# Substitutions in a minibinder directed at a DUF1436 family protein

The target was a DUF1436 family protein from Pasteurellaceae, possibly a single domain of it. The site combined β-strands, which offered backbone hydrogen bonds and hydrophobic side chains, with a neighbouring helical surface and several arginines.

Target sequence: MLKKFIFIEKTSKYISISSYWVGRINLLNTQQTLIYLNPNVMSSDFGKAIKEKLNESDLISEDLFMFHFNDNEGLSLFNKNEEKKVMSVYGYKSAKAICKDALFVTVLVINNSIVIRSTHQDGLGTFGTARDRYGKAIEFTYSIDLSDEELGKAVMDAFEYSTSIYKKK

Starting minibinder, 69 residues: MTYVSVNYKNKKGLDAELVIPSKYRKALYYAVVGIEDGMTPEEAYEKYMKDDGVISFETFKKVFVRISN

A model of the two together, with the target as the first chain:
């Protein structure tokens, strides 16, 4: 069973797509280049980029996973470089300002299905499953054969259900 | 900021997901290992997660503790 995991961030100024190595926990792929898109990106272009990043969500050996997991310097440098890029290019004053402006969606591939989940930020940089009034996870399941346009629209729709304690402005 | 996550499926079939900043990944990883090795979620949170202040126990337990009906 192949599993893939990506994390999609949307702010007032950009959309970013990050690929992950799947394991006991999902670990950021520090060998990637993130995709940055206009928040008004057309659905077909968005879906194409999402598929590209899903394809980068490869399984790696346990030894390689634990190497990267233990590489504090590599993860810290990757994080600092991305924060500097976002702050410089998009005009944010701090990493905290970015998080406070952000909504998030996760996309998972399980067998022949794509699962898209809305999230709720309930602390700075901490997210959990968004849930409806009945406690049910807000998620949407599609065939992996959906078109780029369908995928882009589906993720954009899922952002409408994502929330954050910081976003009421 | 960059993140780490865990995905969990409870016995009711409801998926649970927790995403936290990457700098807390070791705390999360060892809490997961502790639970898999027989710690209660309370014990794992107290030992590995509480001092960092990154999430509350209530948020943590939504992933790792079955919610009573």
């Amino acid at each position: 069973m192949l599993k893939k995991f990506i994390f999609i961030e949307k702010t007032s100024k950009y959309i970013s797509i990050s690929s992950y190595w799947v394991g006991r926990i999902n670990l950021l792929n520090t060998q990637q280049t993130l995709i940055y898109l206009n928040p008004n990106v057309m659905s077909s272009d968005f879906g194409k980029a999402i598929k590209e990043k899903l394809n980068e969500s490869d399984l790696i050996s346990e030894d390689l996973f634990m190497f990267h997991f233990n590489d504090n310097e590599g993860l810290s440098l990757f994080n600092k470089n991305e924060e500097k890029k976002v702050m410089s290019v998009y005009g944010y004053k701090s990493a905290k300002a970015i998080c406070k402006d952000a909504l998030f969606v996760t996309v998972l591939v399980i067998n022949n299905s794509i699962v898209i989940r809305s999230t709720h930020q309930d602390g700075l940089g901490t997210f959990g499953t968004a849930r409806d009034r009945y406690g049910k996870a807000i998620e949407f399941t599609y065939s992996i054969d959906l078109s780029d346009e369908e995928l882009g629209k589906a993720v954009m729709d899922a952002f409408e259900y994502s929330t954050s304690i910081y976003k009421k402005k | 900021m960059t993140y780490v996550s865990v995905n969990y499926k409870n016995k009711k079939g409801l998926d649970a997901e927790l995403v936290i900043p990457s700098k807390y990944r070791k705390a999360l990883y060892y809490a997961v290992v502790g639970i898999e090795d027989g710690m209660t979620p309370e014990e794992a949170y107290e030992k590995y997660m509480k001092d960092d202040g990154v999430i509350s126990f209530e948020t943590f337990k939504k992933v790792f503790v079955r919610i009573s009906n």

The binder's first strand paired with target Asn26, its second strand paired with target Phe127 and Thr129, and its first helix lay across target Arg24, Ile25 and Phe69. All structures, and the binding outcomes drawn from them, were computed rather than measured. Each design was made from, and compared with, the best so far (the incumbent), and only improvements were carried forward.

## 1. T2R+L18F+P21S+R25W

Binder Thr2 contacted target Leu28, Phe78 and Asn79, while Leu18 grazed target Phe127 and Pro21 rested on target Gly125. Binder Arg25 lay against target Phe69 and Leu75, hydrogen-bonding to Asn72 and the Phe69 backbone.

In this variant, predicted recognition of the target was poorer than in the starting design. Binder Arg2 gained a salt bridge to target Glu9, but Trp25 lacked the arginine's hydrogen bonds, and binder Tyr3 lost its packing against target Phe7, Phe104 and Phe127. Disruption of this aromatic cluster may have mattered, although no single substitution could be blamed.

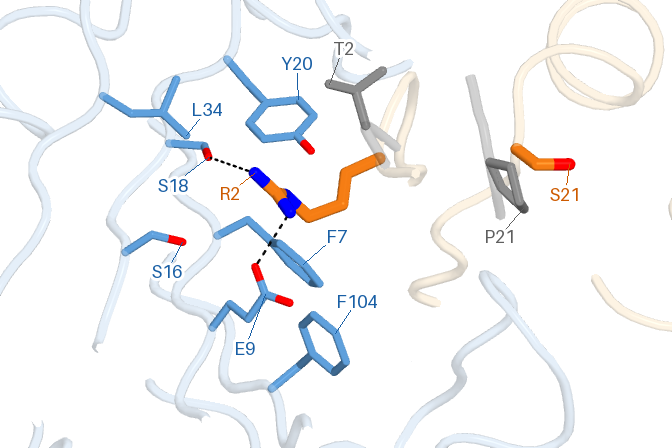
T2R and P21S, with old side chains in gray, new ones in orange and target residues, including Phe7, Glu9 and Phe104, in blue. Throughout, dashed lines are the polar contacts of just the one model drawn; the text counts only contacts that most of the models share.

## 2. V4T

Val4, in the binder's first strand, packed against target Ile25. Under V4T, predicted binding was better, and this design became the incumbent. Thr4 exchanged that packing for a hydrogen bond to the backbone of target Asn26. Threonine retains valine's strand-favoring branched shape, so its hydroxyl probably reinforced the pairing at little structural cost.

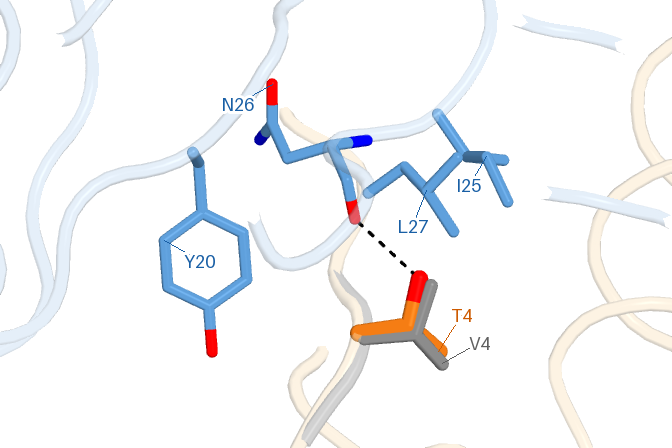
V4T beside target Tyr20, Ile25, Asn26 and Leu27.

## 3. M1R+T4F+D15Q+K26W

Binder Met1 contacted target Glu83 and Cys99, Thr4 bonded to target Asn26, Asp15 formed a salt bridge with target Arg117, and Lys26 touched target Phe69 and Asn72.

Once these substitutions were introduced, the binder was predicted to be far weaker. It could not be placed reliably on the target, so no new contacts could be assigned. Removal of the Thr4 hydroxyl was one of several possible causes.

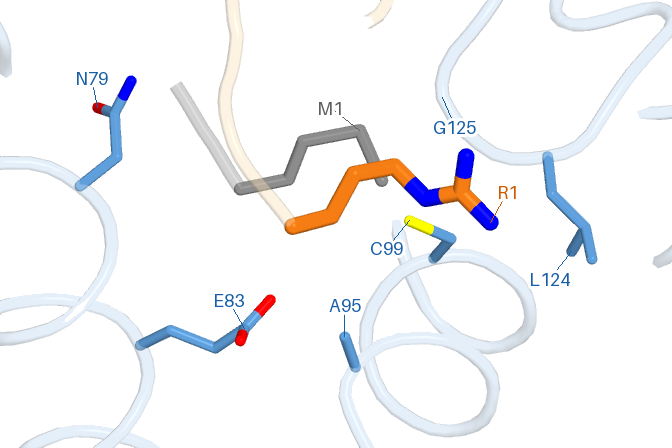
M1R with target Asn79, Glu83, Ala95 and Cys99.

## 4. T59Y

Thr59, in the binder's third helix, only brushed target Asp122. Following T59Y, the modelled complex was about equally stable, and the incumbent stayed. Tyr59 packed against target Asp122 and Thr126 and hydrogen-bonded to the Gly128 backbone, suggesting that extra contact here added little.

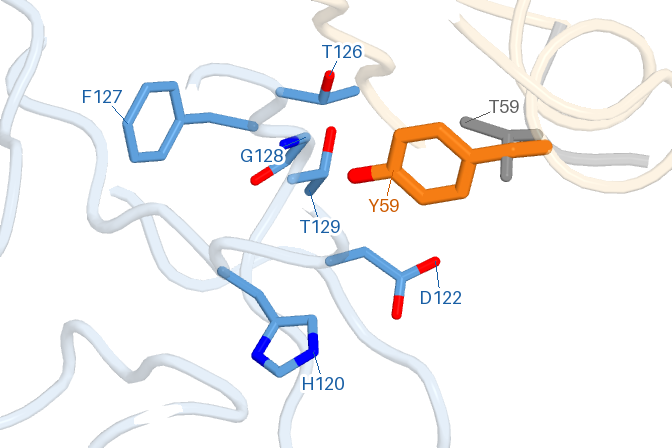
T59Y near target Asp122, Thr126 and Gly128.

## 5. L18F

Leu18, in the binder's second strand, made marginal contact with target Phe127. In the L18F variant, computed recognition was poorer than in the incumbent. Phe18 engaged target Phe127 no better, and binder Asp15 lost its packing against target Arg117. The larger ring may have disturbed the strand, and might also have contributed to the outcome of design 1.

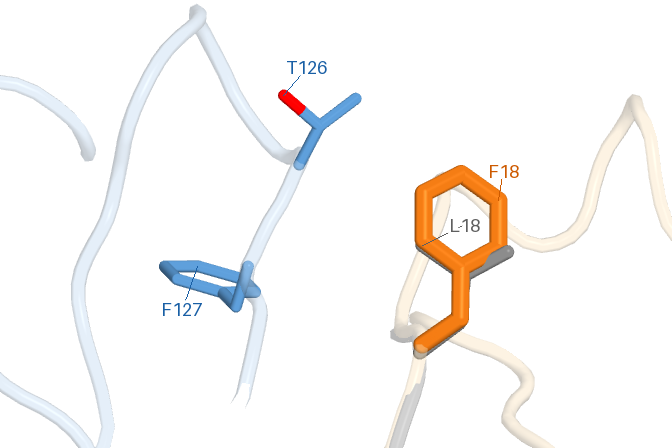
L18F beside target Thr126 and Phe127.

## 6. D15M+V19M+V54F+I55M

Binder Asp15 paired with target Arg117, and Val19 lay against target Phe7 and Phe127. In a binder loop, Ile55 packed against target Thr126, which Val54 scarcely reached.

Under these substitutions, predicted binding was worse. Binder Met19 kept valine's contacts and added target Phe5, but Met15 lost the salt bridge, the loop loosened from target Thr126, and binder Leu28 no longer packed against target Ile25. Together, these losses probably outweighed the gain.

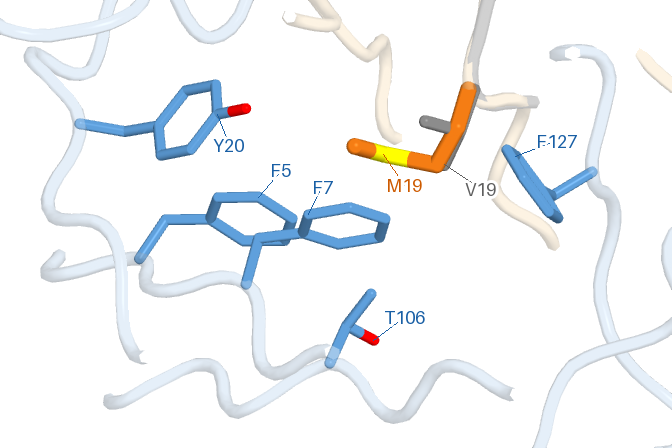
V19M among target Phe5, Phe7 and Phe127.

## 7. M49K

Met49, in the binder's second helix, had no persistent contact with the target. Once M49K was introduced, the design was predicted to bind far more tightly and became the incumbent.

Lys49 also lacked persistent contact. Elsewhere, binder Arg66 gained a salt bridge to target Asp122, while binder Asp15 lost its bridge to target Arg117 and binder Lys26 its hydrogen bond to target Asn72. An indirect effect on fold or placement was plausible, but the contacts did not explain so large a gain.

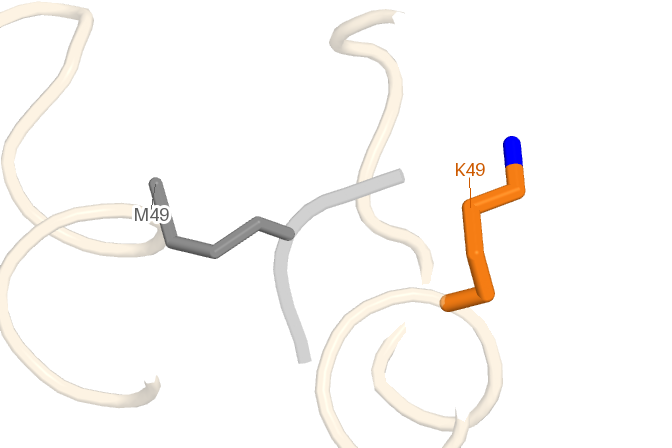
M49K, with the old binder laid onto the new pose and no target residue close enough to draw.

## 8. E17V

Glu17, in the binder's second strand, hydrogen-bonded to target Thr106 and, through its backbone, to Thr129. Following E17V, predicted stability was essentially unchanged, and the substitution was not kept. Val17 gave up target Thr106 but added a backbone-to-backbone bond with Thr129, possibly an even trade helped by valine's preference for strands.

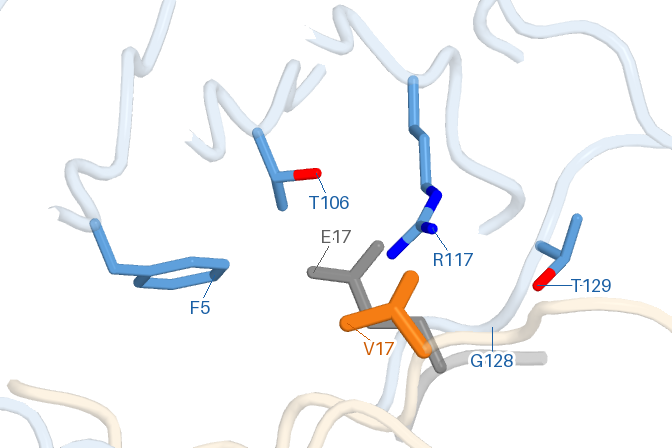
E17V with target Phe5, Thr106, Arg117 and Thr129.

## 9. L28F

Leu28, in the binder's first helix, packed against target Ile25. In the L28F variant, predicted recognition was far poorer than in the incumbent. Phe28 hardly touched that isoleucine, and a new contact between binder Glu17 and target Phe5 did not compensate. The rigid ring probably fitted poorly where a branched aliphatic chain had sat.

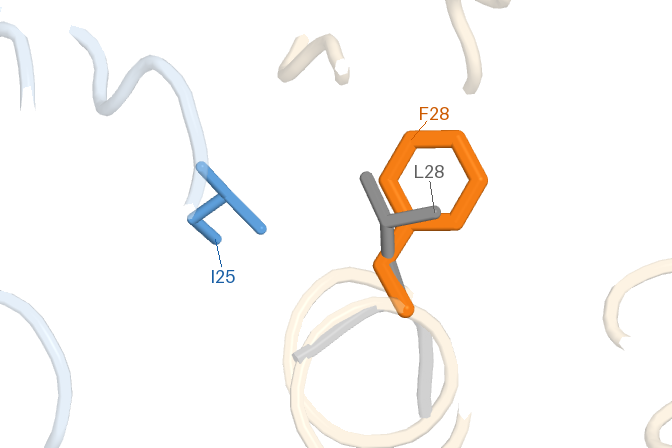
L28F beside target Ile25.

## 10. A16R

Ala16, in the binder's second strand, lightly touched target Thr129 and Arg131. Under A16R, computed binding was largely unaffected. Arg16 packed against both and hydrogen-bonded to the backbone of target Gly135, but repulsion from target Arg131 may have offset these gains.

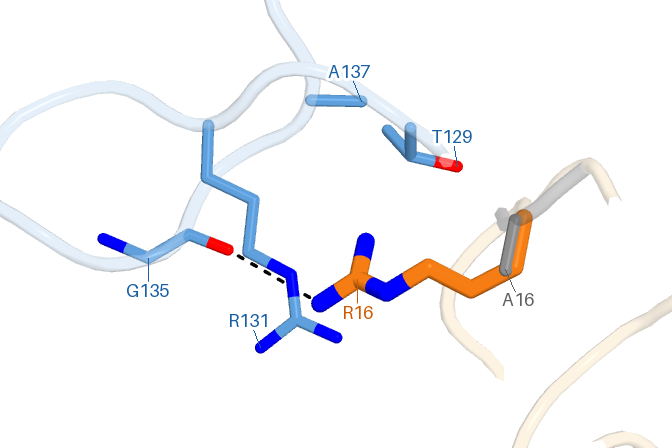
A16R near target Thr129, Arg131 and Gly135.

## 11. A16D

Binder Ala16, still at the fringe of target Thr129 and Arg131, was next replaced by aspartate. Once A16D was introduced, the binder was predicted to be neither tighter nor weaker. Asp16 hydrogen-bonded to target Thr129 and formed a salt bridge with Arg131. Since opposite charges fared alike, this position probably contributed little.

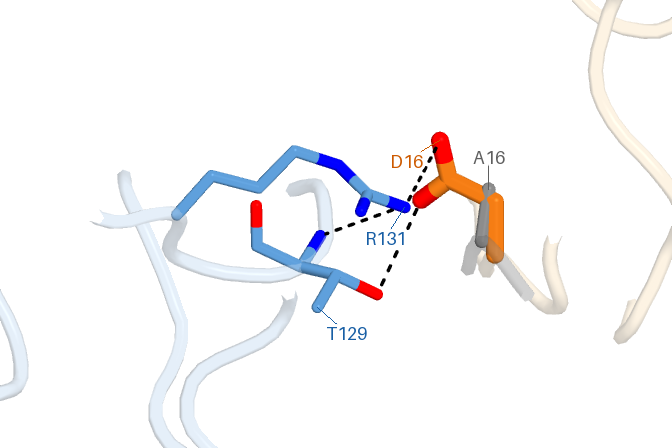
A16D beside target Thr129 and Arg131.

## 12. D15N+A16L+R25G+Y29Q

Binder Asp15 and Ala16 lay by target Arg131. In the binder's first helix, Arg25 engaged target Phe69, Asn72 and Leu75, and Tyr29 covered target Arg24, Met66 and Phe69.

Following these substitutions, the modelled complex was far less stable. Binder Leu16 packed against target Thr129 and Arg131, but Asn15 and Gly25 made only glancing contacts, and Gln29 retained only target Phe69. Stripping large side chains from the helix was a likely cause, though it was not isolated.

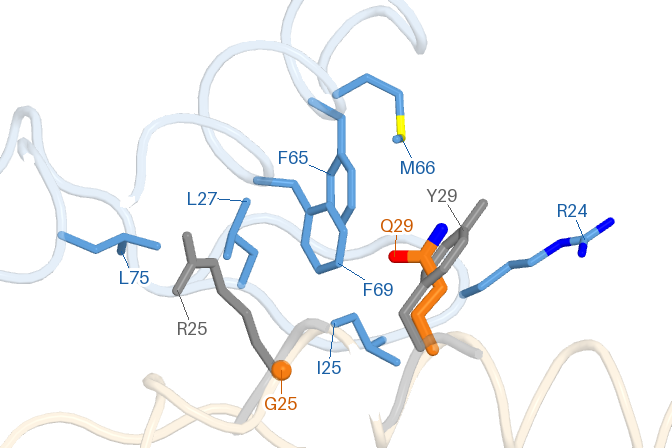
R25G and Y29Q facing target Arg24, Met66, Phe69 and Leu75.

## 13. S5G+L14E+E17V+R25Y

Binder Ser5 touched target Phe5 and bonded to Asn26, while binder Leu14 skimmed target Arg131 and Gly135. Binder Glu17 contacted target Thr106 and Thr129, and binder Arg25 engaged target Phe69, Asn72 and Leu75.

In this variant, predicted recognition was improved over the incumbent, and all four substitutions were carried forward. Gly5 kept the backbone pairing, Glu14 formed a salt bridge with target Arg131, and Val17 packed against target Phe5 and Arg117. Tyr25 kept the bond to the target's Phe69 backbone and extended its packing to target Leu27. Because E17V alone had been neutral, the gain probably required at least one of the others.

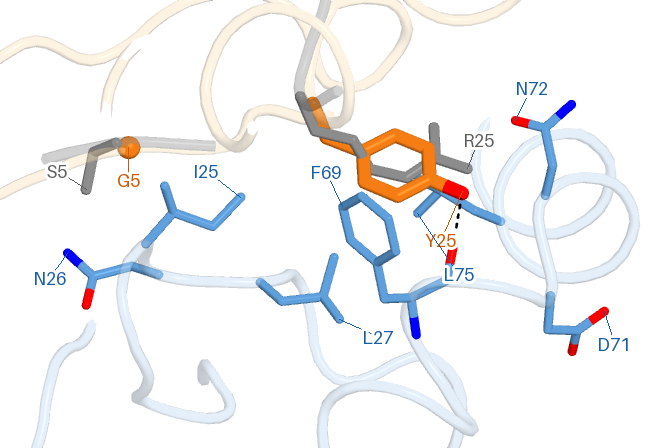
R25Y and S5G with target Asn26, Leu27, Phe69, Asn72 and Leu75.

## 14. K47E

Lys47, in the binder's second helix, made no lasting target contact. Under K47E, predicted binding was about the same. Glu47 likewise stayed out of the interface, which probably explained why reversing the charge mattered so little.

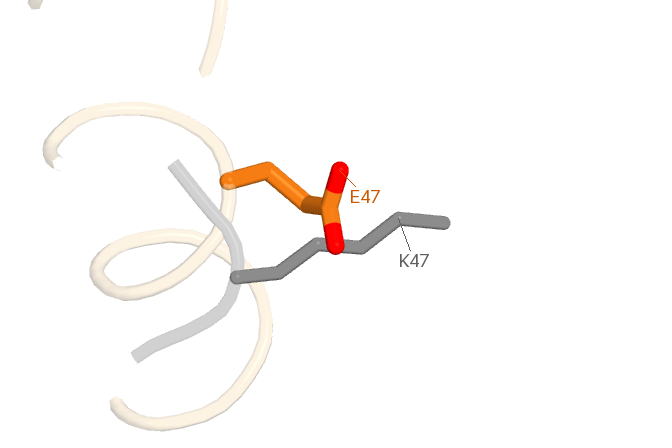
K47E, with no target residue near enough to be shown.

## 15. T2N+V6W+Y30M+E36W

Binder Thr2 contacted target Leu28, Phe78, Asn79 and Glu82. Binder Val6 rested on target Ile25 and Tyr30 on target Phe69, while Glu36 formed a salt bridge with target Arg24.

Once these substitutions were introduced, the design was expected to bind far more weakly. Trp6 kept target Ile25 and bonded to the Arg24 backbone, but Asn2 lost target Phe78 and Glu82, and neither Met30 nor Trp36 held a contact. The decline plausibly reflected the combined loss of packing and charge pairing.

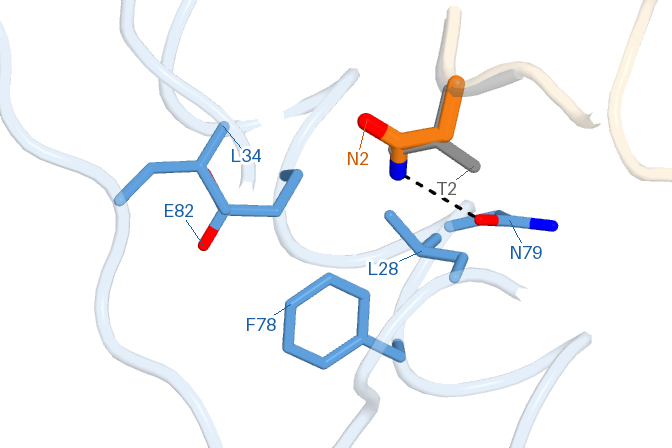
T2N among target Leu28, Phe78, Asn79 and Glu82.

## 16. G5H

Gly5, in the binder's first strand, paired backbone to backbone with target Asn26. Following G5H, the complex was predicted to be far less stable. His5 kept the pairing and added contacts with target Phe5 and Asn26, but binder Asn7 lost target Phe5 and binder Val17 lost target Arg117. The ring may have crowded a space that accommodated serine or glycine.

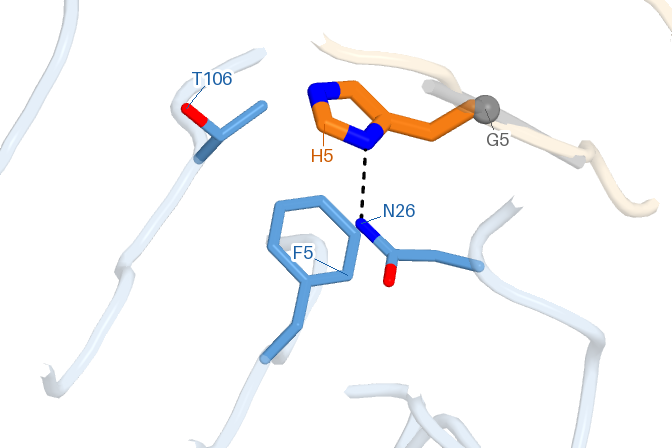
G5H beside target Phe5, Asn26 and Thr106.

## 17. A16L

Binder Ala16 made only slight contact with target Arg117, Thr129 and Arg131. In the A16L variant, computed recognition roughly equalled that of the incumbent. Leu16 packed against target Thr129 without evident benefit, again suggesting a tolerant position.

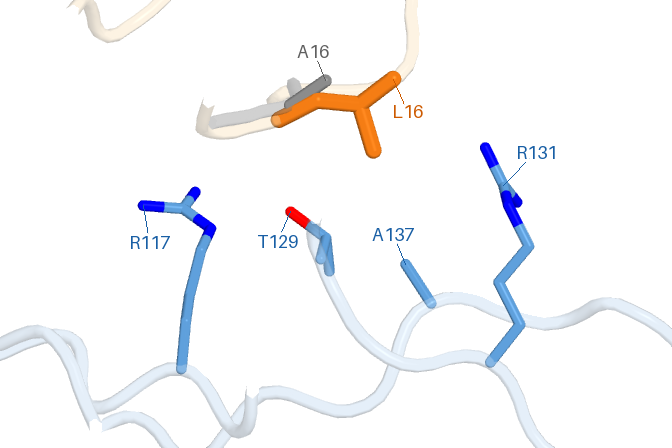
A16L near target Arg117, Thr129 and Arg131.

## 18. Y25F

Binder Tyr25 lay against target Leu27, Phe69, Asn72 and Leu75 and hydrogen-bonded to the Phe69 backbone. Under Y25F, predicted binding was essentially unaffected, and tyrosine was retained. Phe25 lost that bond and the contact with target Asn72 but kept the hydrophobic packing, suggesting that the hydroxyl was dispensable.

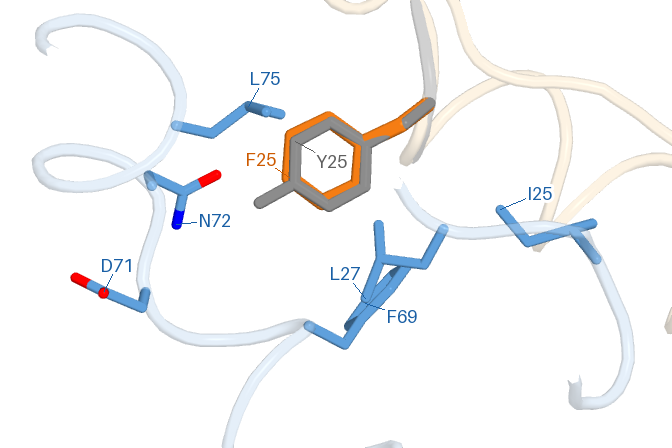
Y25F with target Leu27, Phe69, Asn72 and Leu75.

## The best design and what the predictions favor

Design 13 was the best overall. It carried V4T+S5G+L14E+E17V+R25Y+M49K, had a confidently modelled interface and was predicted to bind far better than the start.

Final sequence: MTYTGVNYKNKKGEDAVLVIPSKYYKALYYAVVGIEDGMTPEEAYEKYKKDDGVISFETFKKVFVRISN

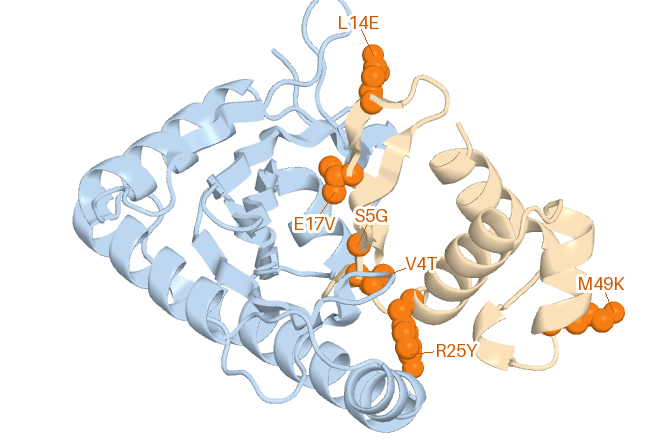
The final complex, with the target in pale blue, the binder in pale orange and side chains that differ from the start as orange spheres.

The predictions favor a binder whose strands pair with the backbone of target Asn26, Phe127 and Thr129. Threonine at binder position 4 adds a hydrogen bond, and a small residue suits position 5. Binder Tyr3 and Val19 supply hydrophobic packing against target Phe7 and Phe127, although neither was tested alone.

On the binder's first helix, they favor leucine at position 28 against target Ile25, and accept tyrosine or phenylalanine at position 25 against target Leu27, Phe69 and Leu75. Binder Tyr29 and Tyr30 also cover target Phe69. Binder Glu14, Glu36 and Arg66 complement target Arg131, Arg24 and Asp122, respectively, though their separate contributions are unknown. Lysine is strongly favored over methionine at binder position 49, apparently indirectly, while positions 16, 47 and 59 tolerated the substitutions tried there singly.

The predictions argue against histidine at binder position 5 and phenylalanine at 18 or 28. Less certainly, because the substitutions came in groups, they also argue against replacing binder Thr2 or removing the helix side chains that engage target Arg24 and Phe69.